Q: What is the target, and where does the binder sit?

A: It is a DUF488 family protein from Methanobacterium, possibly just one domain. The binder, a nanobody, covers a site made of loops, strands and neighbouring helices. All structures and binding outcomes here come from computation, not measurement.

Q: Here are the sequences, numbered sequentially rather than by an antibody scheme.

Target: MSYLMIKIKHVAQIPEKEDGFRILVDRPWPPQLSADSIKIDCWYKDLAPTKDLDIWFSKNRQKENEFKEKYHQELKNKKKLIDQIKFLERVKKTLTLIYISDEEINTIHYLKDFLDAKSRIIRKAPGRVHGS

Starting nanobody: QVQLVESGGGLVQAGGSLRLSCAASGLTFSDYAMGWFRQAPGKEREFVAAIFDDGTTFYADSVKGRFTISRDNSKNTQYLQMNSLKPEDTAVYYCAANEYFIFRPPEGYDYWGQGTQVTVSS

A model of the two together, with the target as the first chain:
Amino acid sequence: MSYLMIKIKHVAQIPEKEDGFRILVDRPWPPQLSADSIKIDCWYKDLAPTKDLDIWFSKNRQKENEFKEKYHQELKNKKKLIDQIKFLERVKKTLTLIYISDEEINTIHYLKDFLDAKSRIIRKAPGRVHGS
Amino acid sequence: QVQLVESGGGLVQAGGSLRLSCAASGLTFSDYAMGWFRQAPGKEREFVAAIFDDGTTFYADSVKGRFTISRDNSKNTQYLQMNSLKPEDTAVYYCAANEYFIFRPPEGYDYWGQGTQVTVSS
């Protein structure tokens, strides 16, 4: 039974109290949507893949594993941001990552995989601040 | 070191207006998201408004249409224009800043001012 949970929801799914903090990762902010209309608590656009990686993947769409590895390498360079999002997870016990386009669904799962791996590394050190 | 200093609070009658300012030092304004929070006695600190480094703004439902957040890059200052004030707006108002884009949870903000009191009388 997991004490901490990261969920994934499409923006059209009904928000629930159990969602914890609801986080949008996409770039740019979706046109014609407001944070209140889709119940977004946080917008972490810098967790999205870089433009360079998106361009590379547009030319290499069959290379999903390589894309995942490149994306995880980008996330390793964003330690302060990852530590902050892990801290927010602990406050509410749950985070929900929100995606808008079906084209981004694999990317959001790769982000979840990365964040889940960080939880396994540190769960033996109670009371510690992430990234300290 | 980052320092945030609020000003512009005070006593105002219901229906009136106030403009709060938050002057920042030790940070380059364009590199931060700025937020306003408020805390009434006996209540938790709650989100009021945020303005992100790209100019995108967000508001709590309770203040939408009445409050406007803005910034002045030349003065390294953020503003909260509060119109049509109600007694329910009475609180200490806090300026907050974070290098990362967090707009609702107070736990995501690294820097805070000491607060300015706003009191709205009937």

How do they meet?

A: The binder's CDR3 lies along the target's Ile40 to Asp46 and reaches the helix bearing Lys80 and Gln84. CDR2 faces target Trp29, Ala35, Trp43 and Lys45. Each variant is compared with the parent, the best design so far, and every substitution is in the binder.

Q: What does p.Arg104Ile do to affinity for the target?

A: It is predicted to lower it. In CDR3, Arg104 forms a salt bridge with target Asp36 and hydrogen bonds to the backbone of Ile40 and Asp41. Isoleucine cannot supply the charge, but the variant has no reliable pose, so the cause is uncertain. The parent stays.

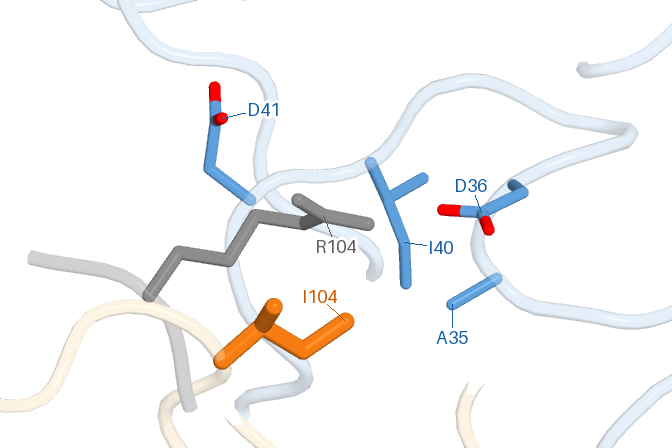
Position 104 in p.Arg104Ile, with the old side chain gray, the new one orange and target Ala35, Asp36, Ile40 and Asp41 blue. In every panel, a dashed line is a polar contact in that particular model; the description keeps to bonds found in a majority of the models.

Q: Any binding benefit from p.Thr56Asp?

A: None; it is a predicted liability and is dropped. Thr56 in CDR2 only grazes target Trp43, and the aspartate variant cannot be placed with confidence. That faint contact does not explain the loss.

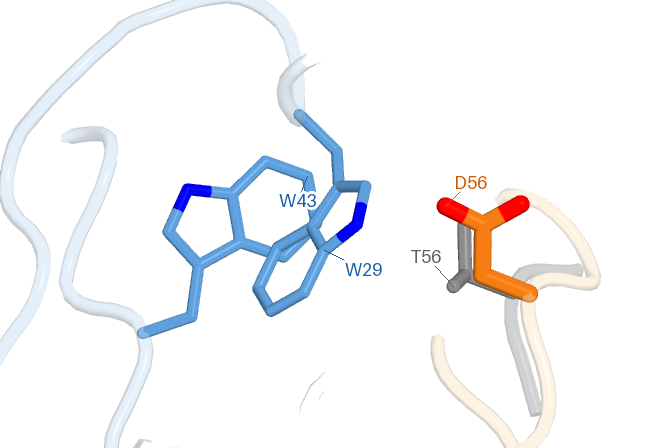
The p.Thr56Asp variant laid onto the parent's pose, near target Trp29 and Trp43.

Q: Does p.Tyr100Ile hurt binding?

A: No, predicted binding is essentially unchanged. Tyr100 in CDR3 rests against target Lys80, Leu81 and Gln84, while isoleucine keeps Leu81 and picks up Tyr44. One hydrophobic fit seems to replace another, and the parent keeps tyrosine.

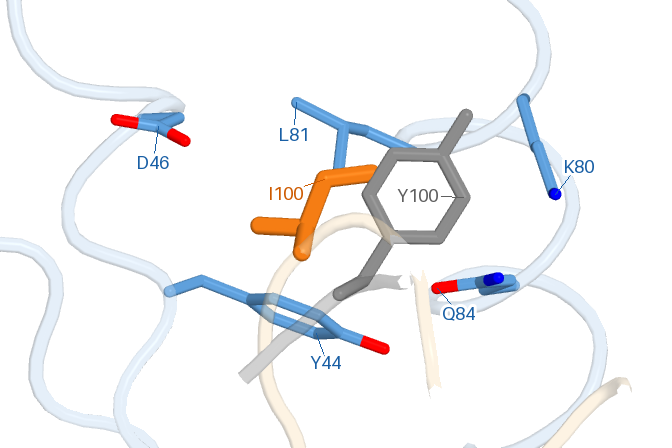
The p.Tyr100Ile site with target Tyr44, Asp46, Lys80, Leu81 and Gln84.

Q: Briefly: p.Phe52Trp with p.Phe101Pro, and binding?

A: The pair impairs it in the predictions and is discarded. Phe52 lies against target Trp43, while Phe101 hydrogen-bonds to that residue's backbone and touches Lys45 and Asp46. Tryptophan adds bulk and proline restricts the loop, but no dependable pose emerges, and neither can be blamed alone.

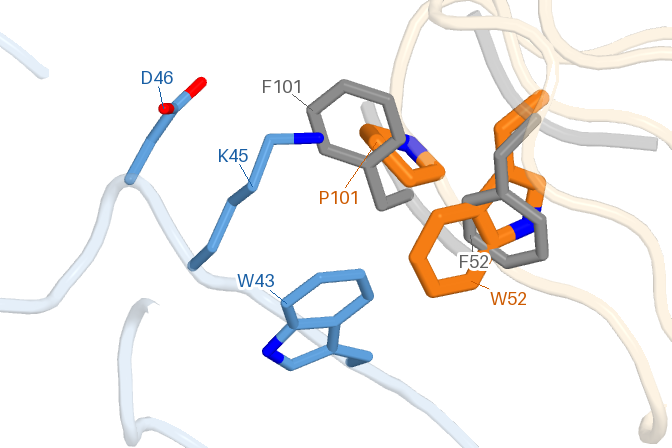
The p.Phe52Trp and p.Phe101Pro sites with target Trp43, Lys45 and Asp46.

Q: I only have budget for variants that improve binding. Does p.Gly108Phe qualify?

A: It doesn't; predicted binding is flat. The backbone of Gly108 in CDR3 hydrogen-bonds to target Gln84, whereas phenylalanine meets hydrophobic Phe21, Leu88 and Val91. Binder Arg104 loses its backbone bond to target Asp41, and binder Pro105 leaves target Cys42, so gains and losses may cancel. Glycine stays.

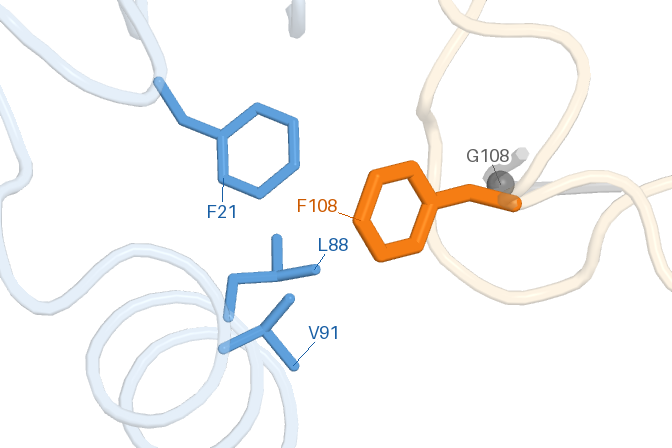
The p.Gly108Phe site by target Phe21, Leu88 and Val91, with the old binder laid onto the new pose.

Q: What do p.Phe58Leu, p.Ile102Tyr, p.Phe103Asn and p.Arg104Lys together do to affinity?

A: They lower predicted affinity and leave no trustworthy pose. In the parent, which stays, Phe58 touches target Trp29 and Ala35, Ile102 touches Tyr44 and Gln84, and Phe103 covers Ala35 and Ile40 to Cys42. Asparagine gives up an aromatic surface, and lysine keeps Arg104's charge with less hydrogen-bonding capacity, but their separate effects are unknown.

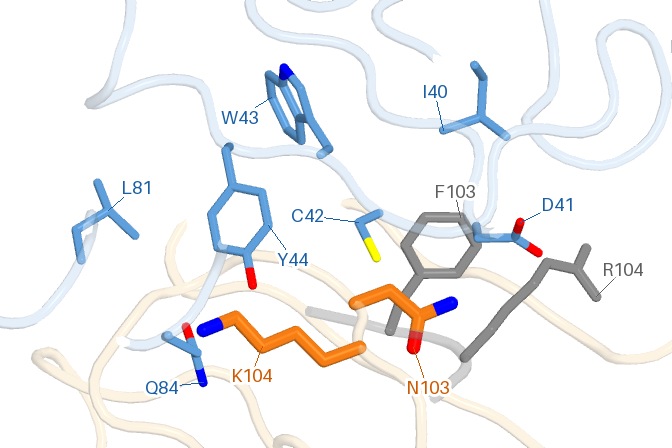
The p.Phe103Asn and p.Arg104Lys sites, laid onto the parent's pose, near target Ile40 to Tyr44, Leu81 and Gln84.

Q: Any benefit from combining p.Phe101Tyr, p.Ile102Arg, p.Phe103Leu and p.Pro105Trp?

A: None. The set is a predicted liability and is not kept. It rewrites the middle of CDR3, putting a charge where Ile102 meets target Tyr44 and a large ring where Pro105 meets target Phe21 and Cys42. Either could disturb the fit, but the pose is too uncertain to tell.

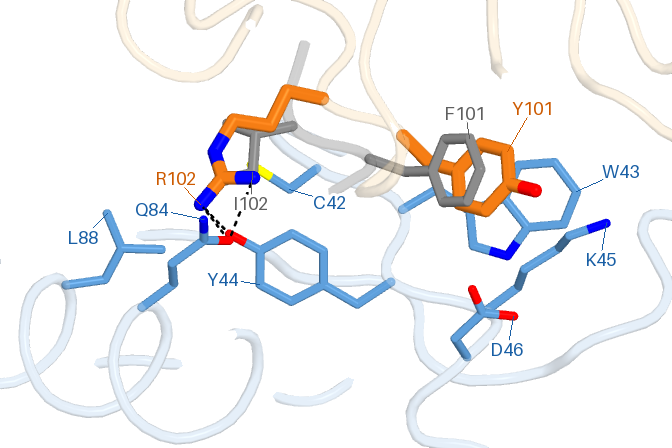
The p.Ile102Arg and p.Phe101Tyr sites with target Cys42 to Asp46, Gln84 and Leu88.

Q: Does p.Phe101Gly hurt binding?

A: No, it is predicted to help, and this variant becomes the parent. Glycine only brushes target Trp43 and Tyr44, giving up Phe101's backbone bond and packing, and the pose shifts. Binder Phe52, Asp61 and Tyr100 gain contacts with target Lys45, Ser34 and Tyr44, respectively. Binder Ile102 leaves target Tyr44 and Gln84, and binder Phe103 leaves target Ala35. A small, flexible residue may let the whole nanobody settle better.

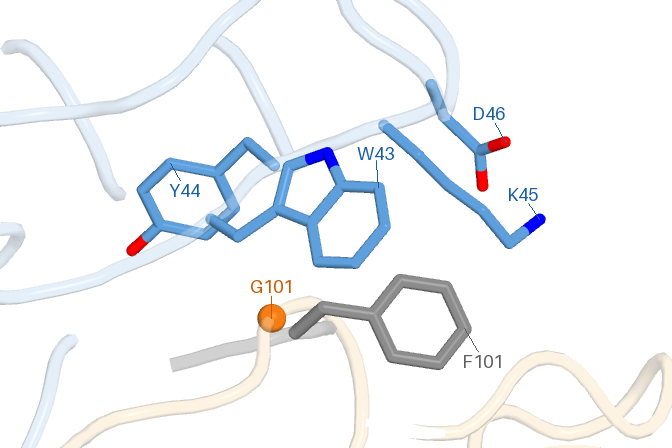
The p.Phe101Gly site with target Trp43, Tyr44, Lys45 and Asp46.

Q: Briefly: p.Thr57Ala with p.Asn98Arg, and binding?

A: They improve it in the predictions, and both carry forward. Position 57 in CDR2 skims target Trp43 with either residue. Asn98 in CDR3 has no stable contact in the shifted pose, while the longer arginine hydrogen-bonds to target Tyr44 and Gln84. That reach is a plausible explanation, though neither substitution is assessed alone.

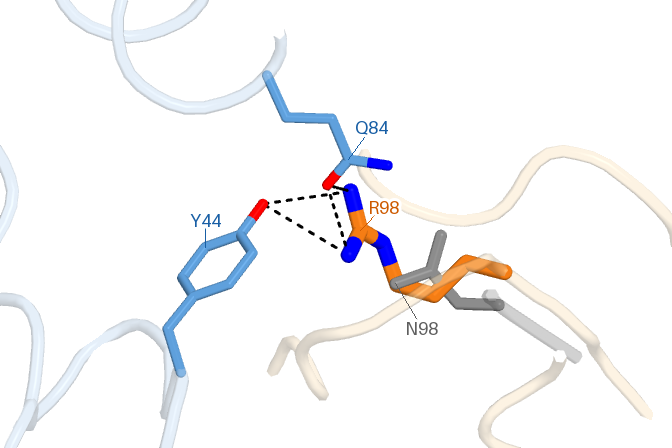
The p.Asn98Arg site with target Tyr44 and Gln84.

Q: My budget covers only improvements. Does p.Pro105Arg qualify?

A: It doesn't; predicted binding drops sharply, and no credible pose remains. Pro105 sits against target Phe21 and probably helps shape CDR3. A long, charged, flexible residue seems poorly suited to either role, so proline stays.

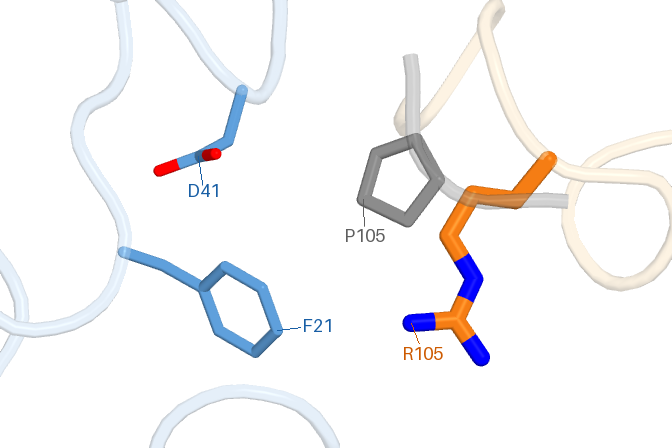
The p.Pro105Arg site with target Phe21 and Asp41.

Q: What does p.Phe58Val do to affinity?

A: Nothing meaningful; predicted affinity holds steady. Phe58 in CDR2 touches target Ala35 and Trp43, and valine touches Trp29 and Trp43. A smaller hydrophobic side chain apparently suffices, but the parent is unchanged.

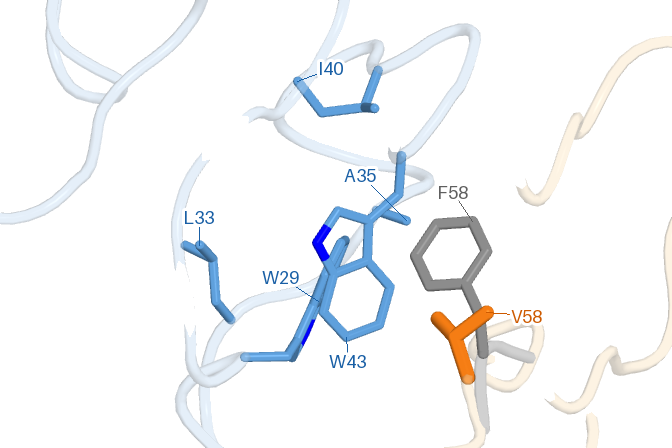
The p.Phe58Val site with target Trp29, Leu33, Ala35, Ile40 and Trp43.

Q: Any binding benefit from p.Arg104Leu?

A: Yes, a predicted benefit, making this the new parent. Leucine loses the salt bridge to target Asp36 and the hydrogen bond to Ile40, but keeps both the backbone bond and the packing with Asp41. Binder Pro105 now touches that target residue too. The charge is evidently dispensable here. Isoleucine's earlier loss might reflect its branching next to the backbone, or simply the different parent.

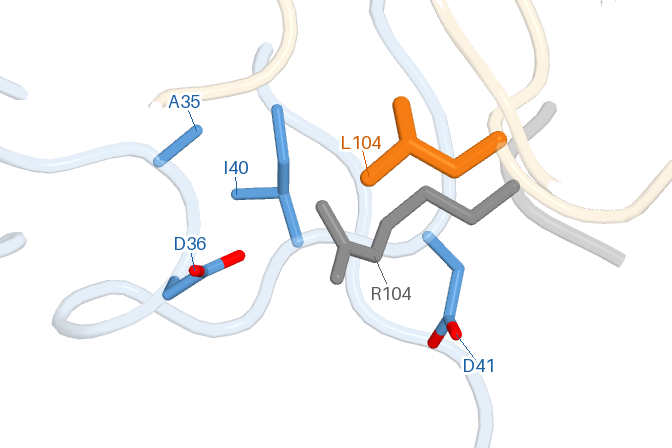
The p.Arg104Leu site with target Ala35, Asp36, Ile40 and Asp41.

Q: Do p.Thr56Asp, p.Ala57Leu, p.Phe58Val and p.Tyr59Thr together hurt binding?

A: No, they help in the predictions, and all join the parent. Positions 57 and 59 previously just skirted the target. Now Leu57 makes backbone hydrogen bonds with target Pro31 and Leu33, and Thr59 with Leu33 and Ala35, much like paired strands. Val58 nestles against target Leu33, Ala35 and Trp43, and Asp56 adds a salt bridge to target Lys45. The backbone pairing may drive the gain, but the credit belongs to the set: in earlier parents, Asp56 alone is unfavorable and Val58 alone neutral.

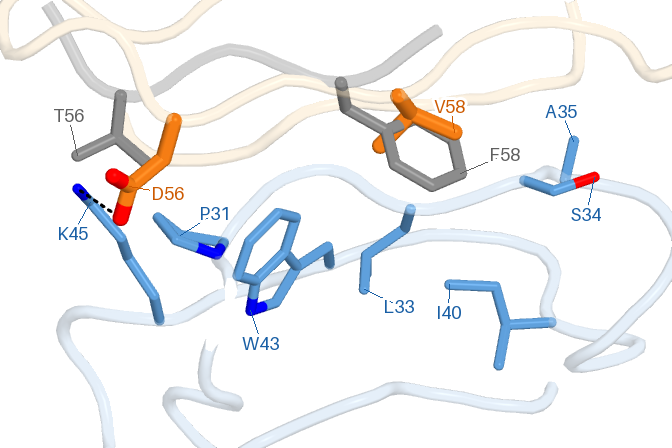
The p.Phe58Val and p.Thr56Asp sites with target Pro31, Leu33 to Ala35, Ile40, Trp43 and Lys45.

Q: Briefly: p.Thr59Val and binding?

A: No predicted effect, so threonine stays. Valine has a similar shape and preserves the backbone bonds to target Leu33 and Ala35, suggesting that the threonine hydroxyl contributes little.

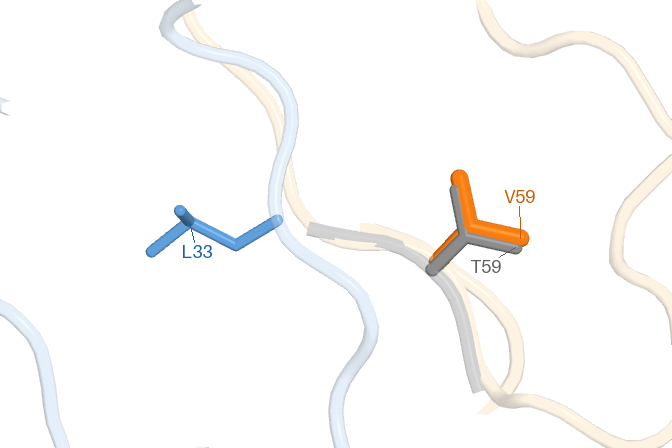
The p.Thr59Val site with target Leu33.

Q: I can only fund improvements. Does the combination of p.Tyr100Phe, p.Gly101Asp, p.Ile102Val and p.Phe103Tyr qualify?

A: It doesn't; predicted binding falls steeply, and the parent stands. Phe100 keeps target Lys80 but loses Tyr44 and Leu81. Tyr103 keeps target Phe21, Cys42 and Tyr44 but loses Leu88. Asp101 presses on target Tyr44, which glycine hardly touches, while Val102 retains the backbone bond to target Trp43. Poorer hydrophobic packing or a charge replacing glycine could be responsible; the variant does not separate them.

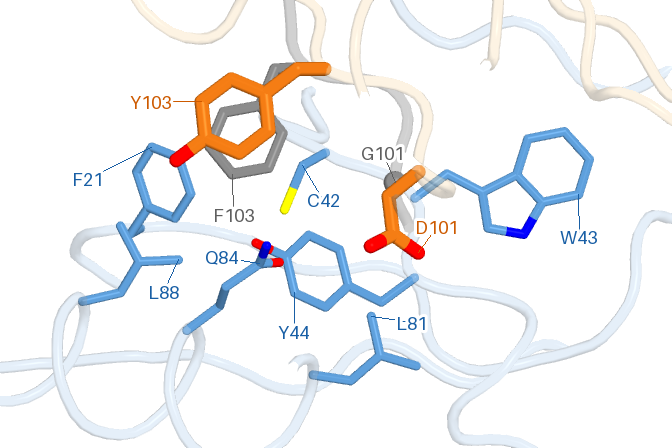
The p.Phe103Tyr and p.Gly101Asp sites with target Phe21, Cys42 to Tyr44, Leu81, Gln84 and Leu88.

Q: What does p.Asp56Met do to affinity?

A: Predicted affinity holds steady, and aspartate is retained. Methionine loses the salt bridge to target Lys45 but still lies against Pro31, Trp43 and Lys45, and also reaches Arg27. Binder Asp53 takes up a salt bridge with that lysine. These contacts may compensate for the lost charge.

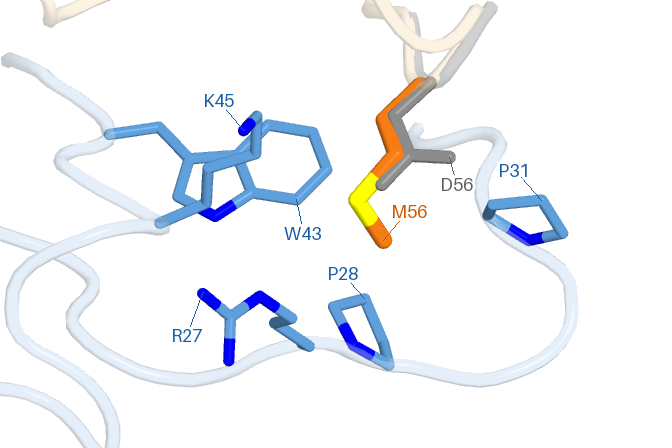
The p.Asp56Met site with target Arg27, Pro28, Pro31, Trp43 and Lys45.

Q: Any binding benefit from p.Thr59Asn?

A: No benefit and no harm are predicted, so the parent stays. Asparagine, like threonine and valine, keeps the backbone bonds to target Leu33 and Ala35. This position seems to work mainly through its main chain.

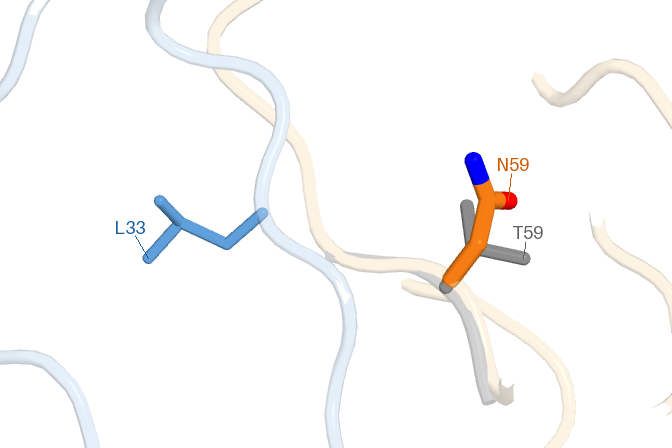
The p.Thr59Asn site with target Leu33.

Q: Does p.Asp56Thr hurt binding?

A: Yes, it is predicted to hurt, so aspartate remains. Threonine still touches target Pro31 and Trp43 but loses all contact with Lys45, and the salt bridge gained by binder Asp53 is apparently not enough. In this parent, position 56 seems to need to engage that lysine, through aspartate's charge or methionine's length.

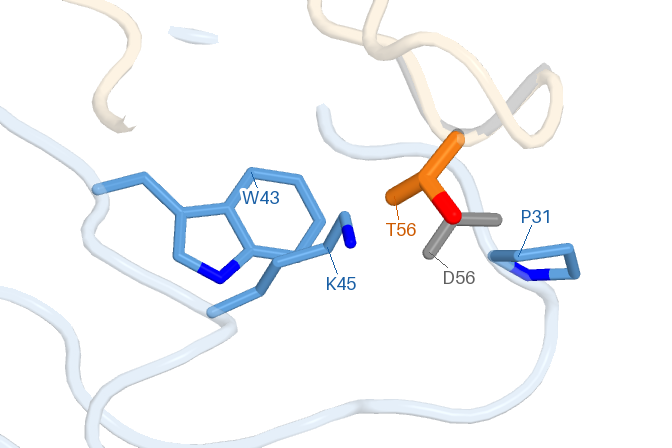
The p.Asp56Thr site with target Pro31, Trp43 and Lys45.

Q: Which design comes out best?

A: The one carrying p.Thr56Asp, p.Thr57Leu, p.Phe58Val, p.Tyr59Thr, p.Asn98Arg, p.Phe101Gly and p.Arg104Leu. It is predicted to bind far better than the starting nanobody, with a confidently modelled interface.

Final nanobody: QVQLVESGGGLVQAGGSLRLSCAASGLTFSDYAMGWFRQAPGKEREFVAAIFDDGDLVTADSVKGRFTISRDNSKNTQYLQMNSLKPEDTAVYYCAAREYGIFLPPEGYDYWGQGTQVTVSS

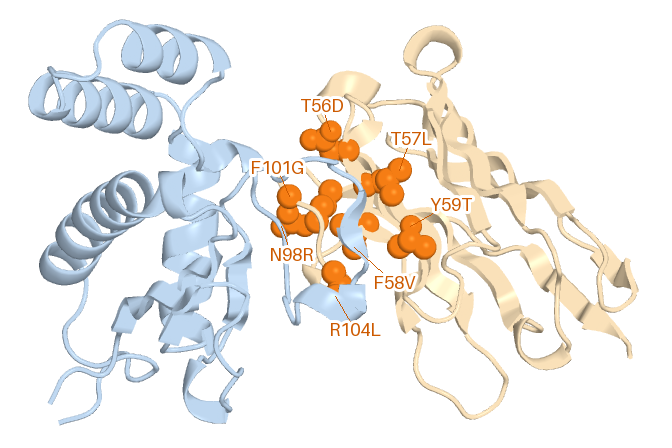
The final complex, with the target pale blue, the binder pale orange and side chains that differ from the start as orange spheres.

Q: What does this target want from a binder?

A: The predictions favor backbone pairing from both loops: binder positions 57 and 59 with target Pro31, Leu33 and Ala35, and binder positions 102 and 104 with target Trp43 and Asp41.

In CDR2, they favor a hydrophobic residue at 58, and tolerate threonine, valine or asparagine at 59. With that pairing in place, aspartate or methionine at 56 suits target Lys45, which binder Phe52 and Asp54 also engage.

In CDR3, the favored arrangement has Arg98 reaching target Gln84, a hydrophobic side chain at 100 against target Leu81, glycine at 101 and leucine at 104. Binder Phe103 covers the target's hydrophobic patch of Phe21, Cys42, Tyr44 and Leu88, with binder Pro105 alongside.

The predictions argue against arginine at 105, a return to threonine at 56, and replacing much of the CDR3 core at once. They also caution against carrying a result between parents, since aspartate at 56 is unfavorable in the starting nanobody but preferred to threonine in the final one.